# Minibinder edits against a heme-binding protein from Entelegynae

Target, a heme-binding protein from Entelegynae: MKLLIAVVALFVVGEACERHGAKCPDYIVVQSKEGYEVREYPSIVWVSVSGNGKSKSDVSRKLIKQLYSYLGGANDKGLALDMMVPVRTKKVVNEGYNTYTMAVALKPEDSEHPPTPDNALLSVNREPPTTYIVRSFDGYARQDSIWDEHATALKTVLPPSEAANTSFYYMSVYDSPWRETDRLNEVWMEKA

Starting binder, 64 residues: MTDREIVAMDEIAKAFRRHKEPGYTDAARDDFREILIDHGYDEDNVDDALDDLKPIIEDFLDSF

In silico complex, binder last:
Amino acid sequence: MKLLIAVVALFVVGEACERHGAKCPDYIVVQSKEGYEVREYPSIVWVSVSGNGKSKSDVSRKLIKQLYSYLGGANDKGLALDMMVPVRTKKVVNEGYNTYTMAVALKPEDSEHPPTPDNALLSVNREPPTTYIVRSFDGYARQDSIWDEHATALKTVLPPSEAANTSFYYMSVYDSPWRETDRLNEVWMEKA
Amino acid sequence: MTDREIVAMDEIAKAFRRHKEPGYTDAARDDFREILIDHGYDEDNVDDALDDLKPIIEDFLDSF
């Protein structure tokens, strides 16, 4: 009775994701533990662009401007699209440099027939339903060292039963730099 | 920052990414002027505020 009610209440309380007036992709919480959360995301259309650099700050302006240009109408429909949060950046460590792939999710109403980017460097991909292991933290996080520290903290607390793909991780930024308090940053790892 | 100032900056963030060329452009500057005046900036000093926005927007673009 209580366990069934708790499960039903969890599903009923699963409201549409929103942060400070911005929409985010909805998800189901499979587990919530100290230090991480296991989330099931539905199929999401991501618009992404990649760049190489020694740090996130080497590429971030160039990448976000290309995504903003697409959202601002540089697409085959000439449409300005509402932005979802987070801005999600995948980090892959290579020999002597890192590859960063920055992405934004399209809203469901824009995902049925996604506008084609004018910029050939952008990719539009439908990600299948995916389970992520997520660590949240507050404050500002511009340096790779901060992100790497939280990625390491996430790896350290995972039990053997929660295998994650640790060959890369995602950096999810939800808030503008002008929001000084109540900030959300997330490290995402794919469940193996 | 006050709630009113936070709201103005959120609108400015939306305005500079509503165009095919994002960031601090002439077209975006026109939008910024309208936003600042709507939030109570003085007509006599709004141009100084617009000039001050440029490094702030550049910093915003570096925050991702």

The site combined a helical stretch of the target, including R61, I64, K65, Y68 and S69, with the loop after it, the strand residue V87, and further loops carrying R142, S176, P177 and W178. The starting binder met it with helix 1, the following loop, and helix 3, which led into the terminal F64.

All structures and binding outcomes here were computed, and none was checked by experiment. Each variant was built on the current lead, the best design up to that point, and compared with it.

## 1. H19N

Binder H19, in the loop after helix 1, only grazed target Y68, S69 and G72. With H19N, the binder was predicted to hold the target less firmly. N19 made no consistent contact. The smaller amide may have given up a little surface coverage or changed the loop's preferred shape. The starting design remained the lead.

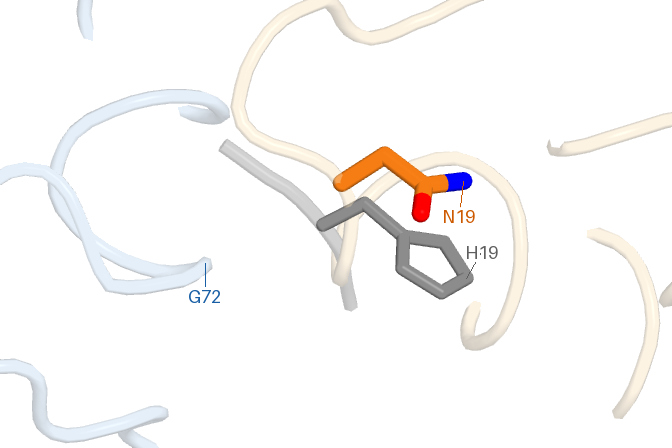
H19N near target G72, with the old side chain in gray, the new one in orange and target residues in blue. Dashes in these pictures mark polar contacts in a single prediction; the description keeps to bonds found in a majority of the models.

## 2. F64K

The binder's last residue, F64, rested against target I64, Y68 and V87 and made a backbone hydrogen bond to K56. Against the current lead, F64K likely lost on binding by a wide margin. The variant could not be placed reliably on the target. Lysine probably suited this site poorly because it put a charge where an aromatic ring had covered nonpolar side chains.

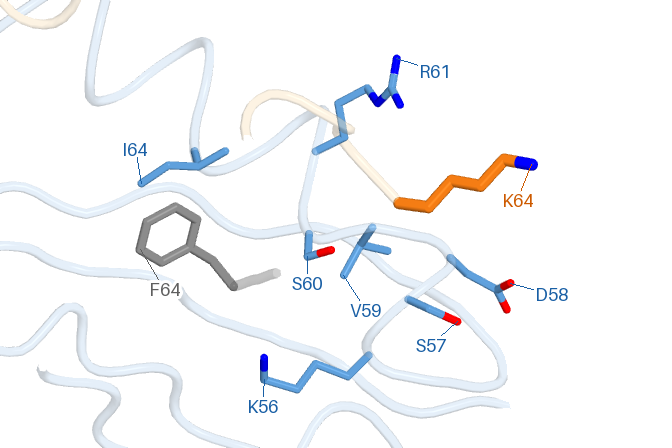
F64K laid onto the earlier design's pose, with target K56 through R61 and I64.

## 3. K20D

Binder loop residue K20 lay across target G73 and A74 and made a backbone hydrogen bond to S69. For K20D, predicted binding was much lower. No dependable binding geometry emerged. Aspartate both shortened the side chain and reversed its charge, so it plausibly lost the packing and was unwelcome in the neighborhood of the target's acidic D118.

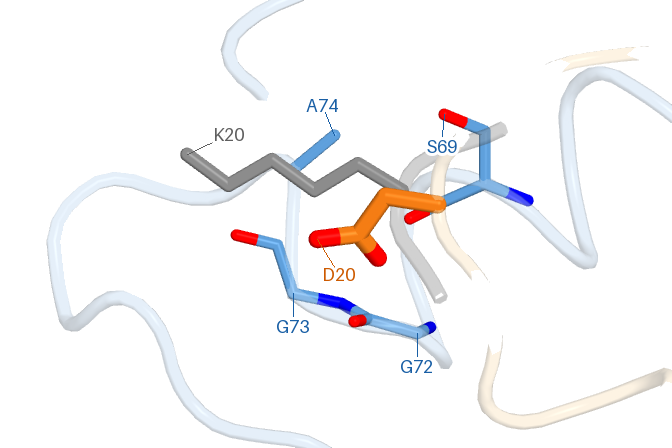
K20D laid onto the earlier design's pose, with target S69, G72, G73 and A74.

## 4. E21Y+F60I

Binder E21, in the loop, brushed target K65, while F60 in helix 3 sat against target Y68, S176, P177 and W178. Here E21Y+F60I sharply lowered expected binding. The arrangement of the complex was uncertain. Replacing a broad ring with a branched side chain at 60 was a plausible cause, but so was removing the acid near target K65, and the variant did not separate them. Neither edit was kept.

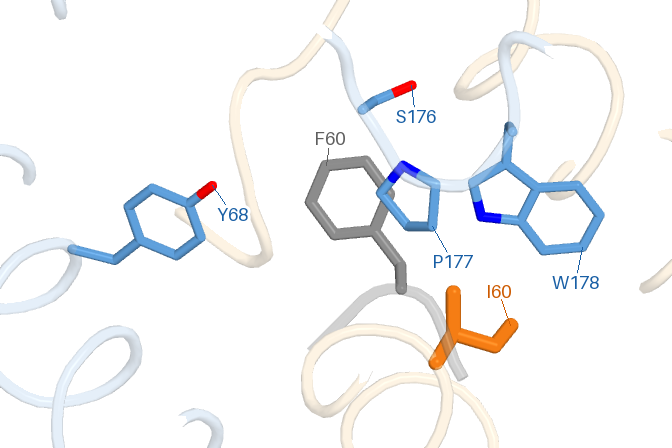
F60I with target Y68, S176, P177 and W178.

## 5. R17T+K20R

Binder R17, in helix 1, leaned on target Y68 and M83, and K20 still covered target G73 and A74. With R17T+K20R, the binder held the target more firmly in the prediction, and this variant became the lead.

T17 kept the old packing and added target L71. R20 retained lysine's contacts, formed a salt bridge with target D118, and hydrogen-bonded to the target backbone at G73 through its side chain and at G72 through its own backbone. Elsewhere, binder D10 gained a hydrogen bond to target W178 and a salt bridge with R179. Arginine's guanidinium group can serve an acid and a backbone carbonyl at once, which may have helped, although neither edit was tested alone.

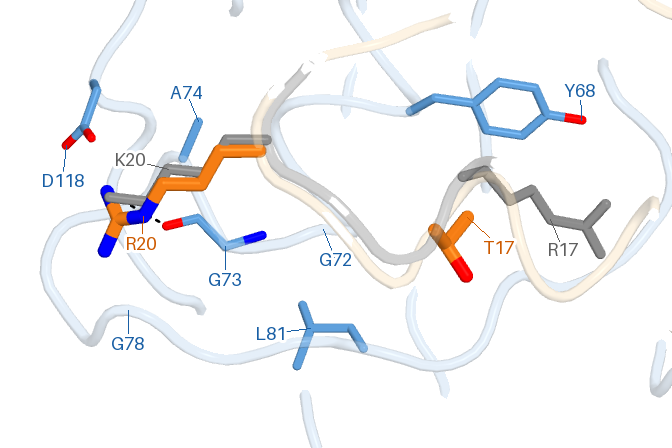
R17T+K20R with target Y68, G72, G73, A74, L81 and D118.

## 6. H19M

Binder H19 was still at the fringe of the interface, near target Y68, S69 and G72. Against the current lead, H19M likely lost on binding and was dropped. M19 touched the same residues just as lightly, but binder R20 lost its backbone bond to target G72, and binder D10 its bond to target W178. Since both asparagine and methionine fared worse, histidine may have mattered more for the loop's shape than for direct contact.

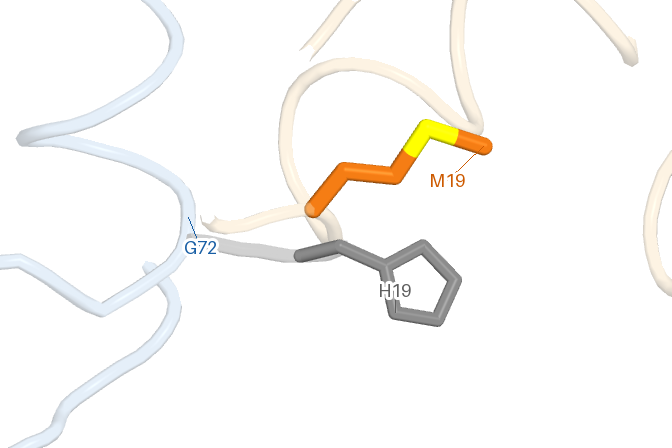
H19M beside target G72.

## 7. G23W

Binder loop residue G23 had only marginal contact with target K65. For G23W, modelled binding was lower, so glycine stayed. W23 did pack against K65, but helix 1 lost contacts: binder D10 with target R179, A13 with target W178, and T17 with target L71. The bulky ring, or the loss of glycine's backbone freedom, may have shifted the binder enough to outweigh the new contact.

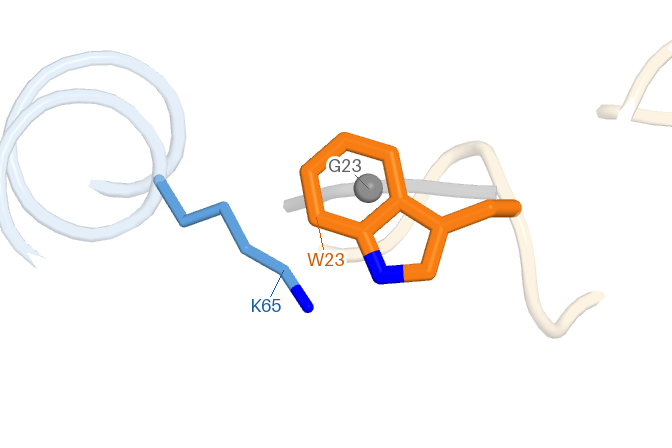
G23W near target K65, with the old binder laid onto the new pose.

## 8. D62E

Binder D62, in helix 3, formed a salt bridge with target R61. Here D62E lowered predicted binding substantially. The variant had no well-defined position on the target. The charge was unchanged and the side chain only a methylene longer, so the site may have required aspartate's exact reach, though the contacts did not explain so large a drop.

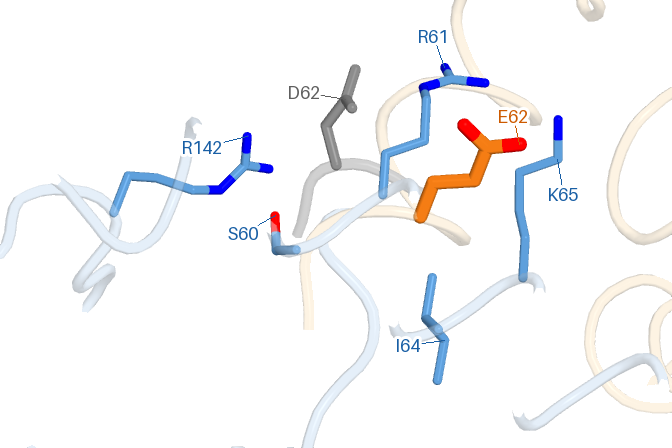
D62E laid onto the earlier design's pose, with target S60, R61, I64, K65 and R142.

## 9. T17M

Binder T17 nestled against target Y68, L71 and M83. With T17M, the binder was expected to hold the target far less firmly. No trustworthy complex was obtained. Methionine might have seemed a good match for these largely nonpolar neighbors, and length alone could not account for the result, since the starting design accommodated arginine here. The cause remained unclear.

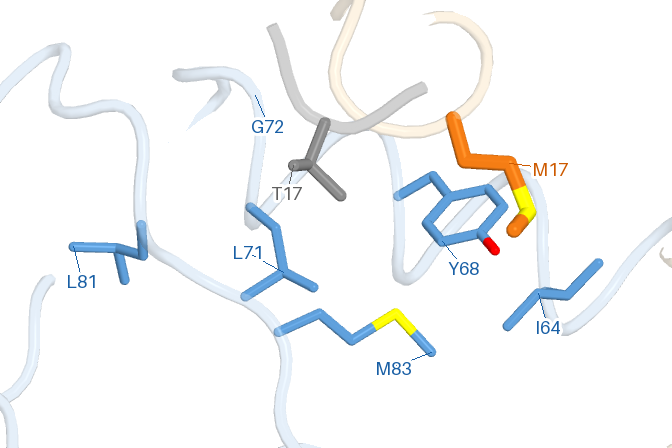
T17M laid onto the earlier design's pose, with target Y68, L71, M83 and nearby residues.

## 10. M9L

Binder M9, in helix 1, lay against target W178. Against the current lead, M9L likely won on binding and was carried forward. L9 kept that contact, while binder P22, I56 and L61 regained their packing on target Y68, W178 and K65, respectively. Leucine is hydrophobic like methionine but less flexible, and it may have offered a steadier surface to the tryptophan ring.

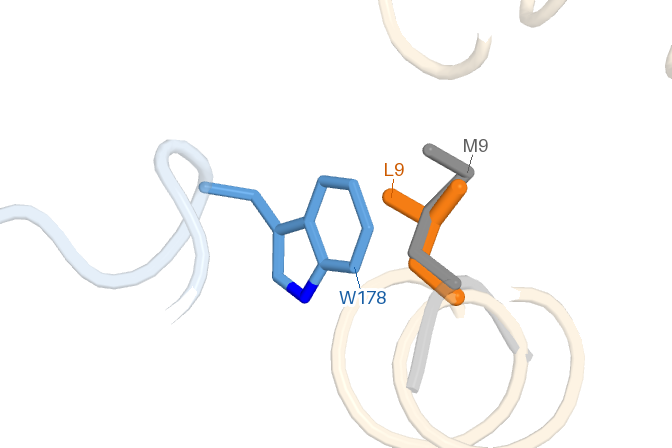
M9L against target W178.

## 11. F64H

In the current lead, binder F64 contacted target I64, Y68, M83 and V87, with its backbone bonded to K56. For F64H, computed binding was far lower. How the variant would sit on the target was left unresolved. Histidine preserved a ring, but a smaller and more polar one. Together with F64K, this suggested that the patch needed a large hydrophobic group.

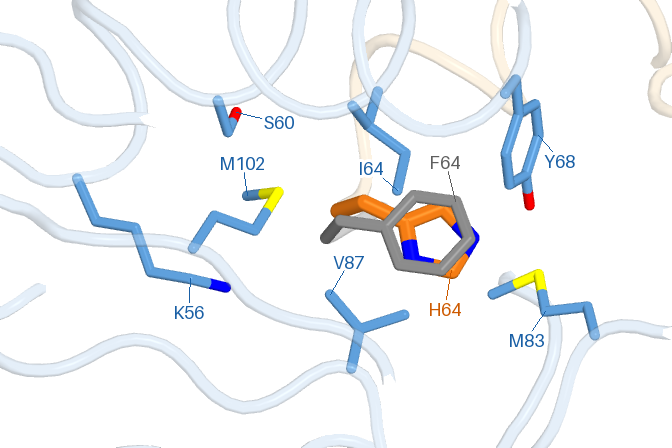
F64H with target K56, S60, I64, Y68, M83, V87 and M102.

## 12. A13L+D62A

Binder A13, in helix 1, touched target W178, and D62 both packed against and paired with target R61. Here A13L+D62A greatly lowered predicted binding, and both edits were discarded. No convincing bound structure was found. Leucine could have crowded the tryptophan, and alanine could not form the salt bridge. Either or both might have been responsible.

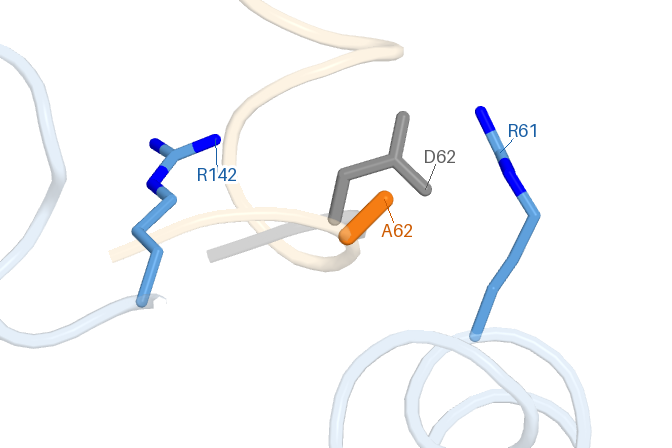
D62A laid onto the earlier design's pose, with target R61 and R142.

## 13. F60L

Binder F60 spanned target Y68 on one side and S176, P177 and W178 on the other. With F60L, the modelled binder held the target less firmly, so phenylalanine was retained. L60 still met P177 and W178 and made a backbone hydrogen bond to Y68, but no longer packed on Y68 or S176. Binder F64 also slipped off target Y68 and M83. Leucine seemed too small to fill the space between the target's aromatic rings.

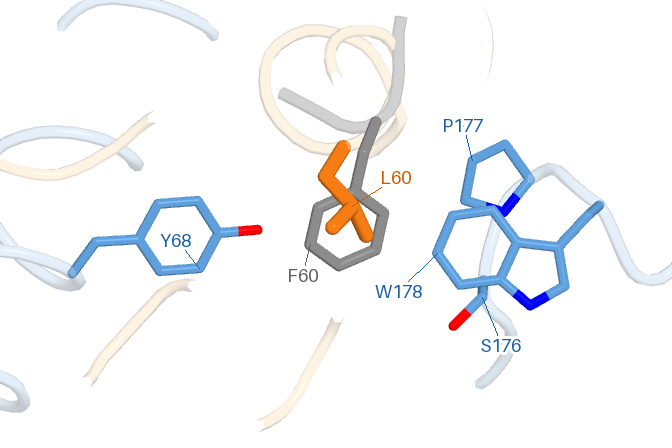
F60L with target Y68, S176, P177 and W178.

## 14. A13S

The methyl group of binder A13 faced target W178. Against the current lead, A13S likely lost on binding and was not kept. S13 still touched W178, but binder D10 lost its hydrogen bond to that residue, and binder P22 and F64 lost contact with target Y68 and M83, respectively. A hydroxyl was probably a poorer partner for the ring, and serine also supports a helix less well than alanine.

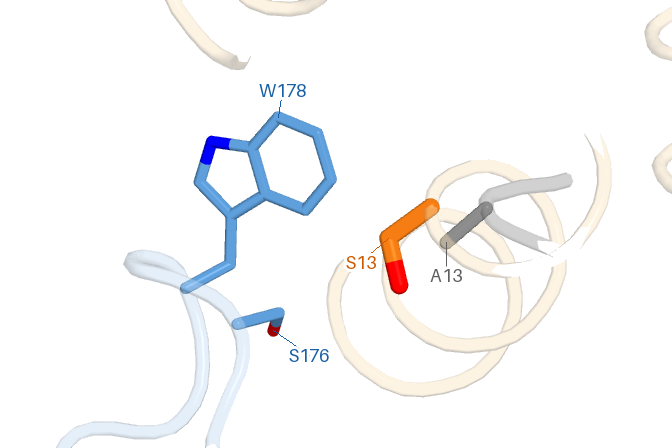
A13S with target S176 and W178.

## 15. D59A

Binder D59, in helix 3, was paired with target R142 in a salt bridge. For D59A, expected binding was lower, and the lead was unchanged. A59 had no lasting contact with the target. New hydrogen bonds appeared along helix 1, including one from binder D10 to target S176, but apparently did not make up for the missing charge pair.

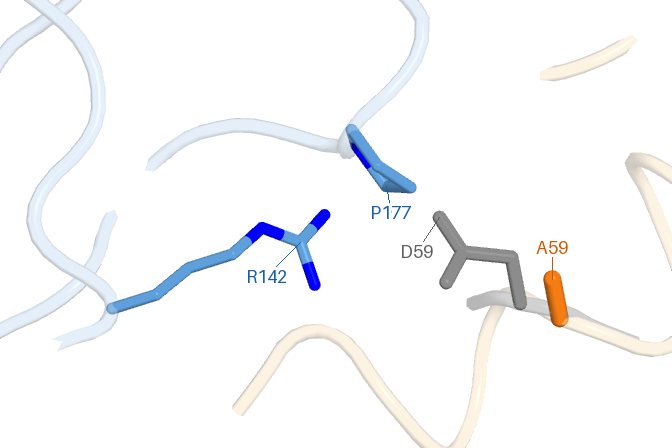
D59A with target R142 and P177.

## 16. I56Y

Binder I56, in helix 3, packed against target W178. Here I56Y raised predicted binding, and the variant took over as the lead. Y56 itself only skimmed W178, while binder E21 gained a salt bridge with target K65 and binder P22 lost contact with target S69. The contacts at 56 did not explain the gain, which may have come from a small change in how the binder sat.

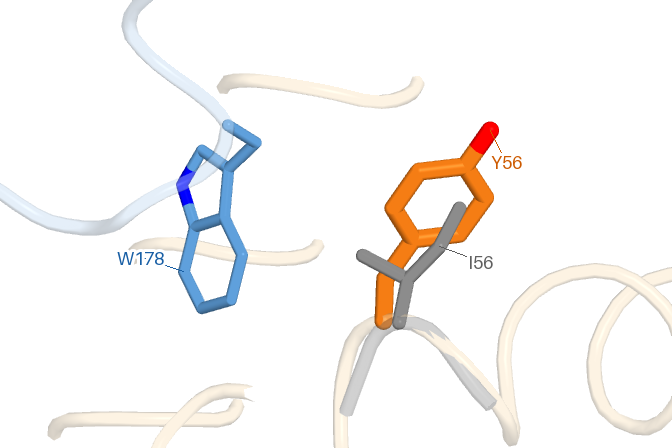
I56Y beside target W178.

## 17. F16A

Binder F16, in helix 1, rested on target Y68. With F16A, the binder was predicted to hold the target more firmly, and the edit was kept.

A16 made no persistent contact. However, binder D10 gained a hydrogen bond to target S176, K14 a salt bridge with target D82, and R18 packing on target A80. Some packing was lost, including binder T17 on target L71 and F60 on target S176. Removing the ring may have let helix 1 settle toward the target's A80–D82 loop, while binder T17, F60, L61 and F64 continued to cover target Y68.

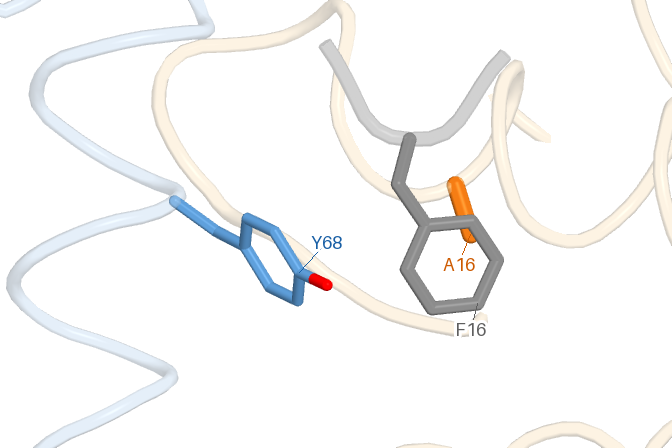
F16A beside target Y68.

## The final design

The best design overall carried M9L+F16A+R17T+K20R+I56Y. Its predicted binding was far better than that of the starting binder, and its interface was modelled with confidence.

Final sequence: MTDREIVALDEIAKAATRHREPGYTDAARDDFREILIDHGYDEDNVDDALDDLKPYIEDFLDSF

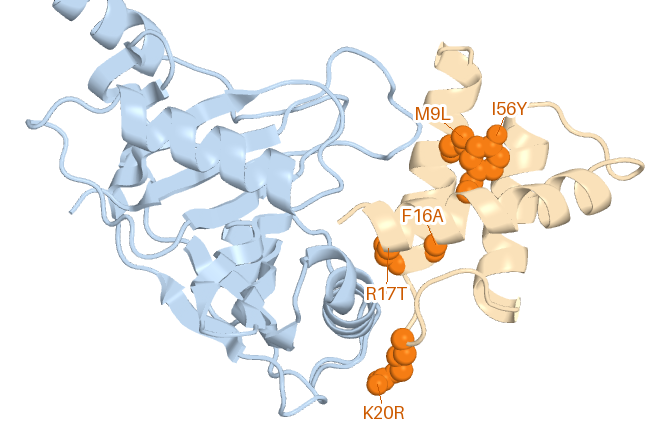
The whole final complex, with the target in pale blue, the binder in pale orange and the side chains that differ from the start as orange spheres.

## What the predictions favor

The predictions favored nonpolar cover for the target's Y68 and W178. Binder F60 bridged those rings, and F64 filled the patch formed by target I64, Y68 and V87. Phenylalanine outperformed every replacement tried at either position. Around target W178, the preferred binder residues were leucine at 9, alanine at 13 and tyrosine at 56.

Complementary charges surrounded this core. Binder D59 faced target R142, and D62 faced target R61, where even glutamate was disfavored. Binder R20 reached target D118 and the nearby loop backbone, although its benefit was seen only together with T17. In the final model, binder D10 also paired with target R179, E21 with target K65, and K14 and R18 with target D82; none of these was tested in isolation.

The edits to avoid were polar residues at binder 13 or 64, a smaller aliphatic residue at 60, aspartate at 20, methionine at 17, and loss of the aspartates at 59 or 62. Binder H19 and G23 were best left alone despite their faint contacts. Added bulk was no guarantee of better predicted binding: tryptophan at 23 made a new contact and fared worse, whereas alanine at 16 gave one up and fared better.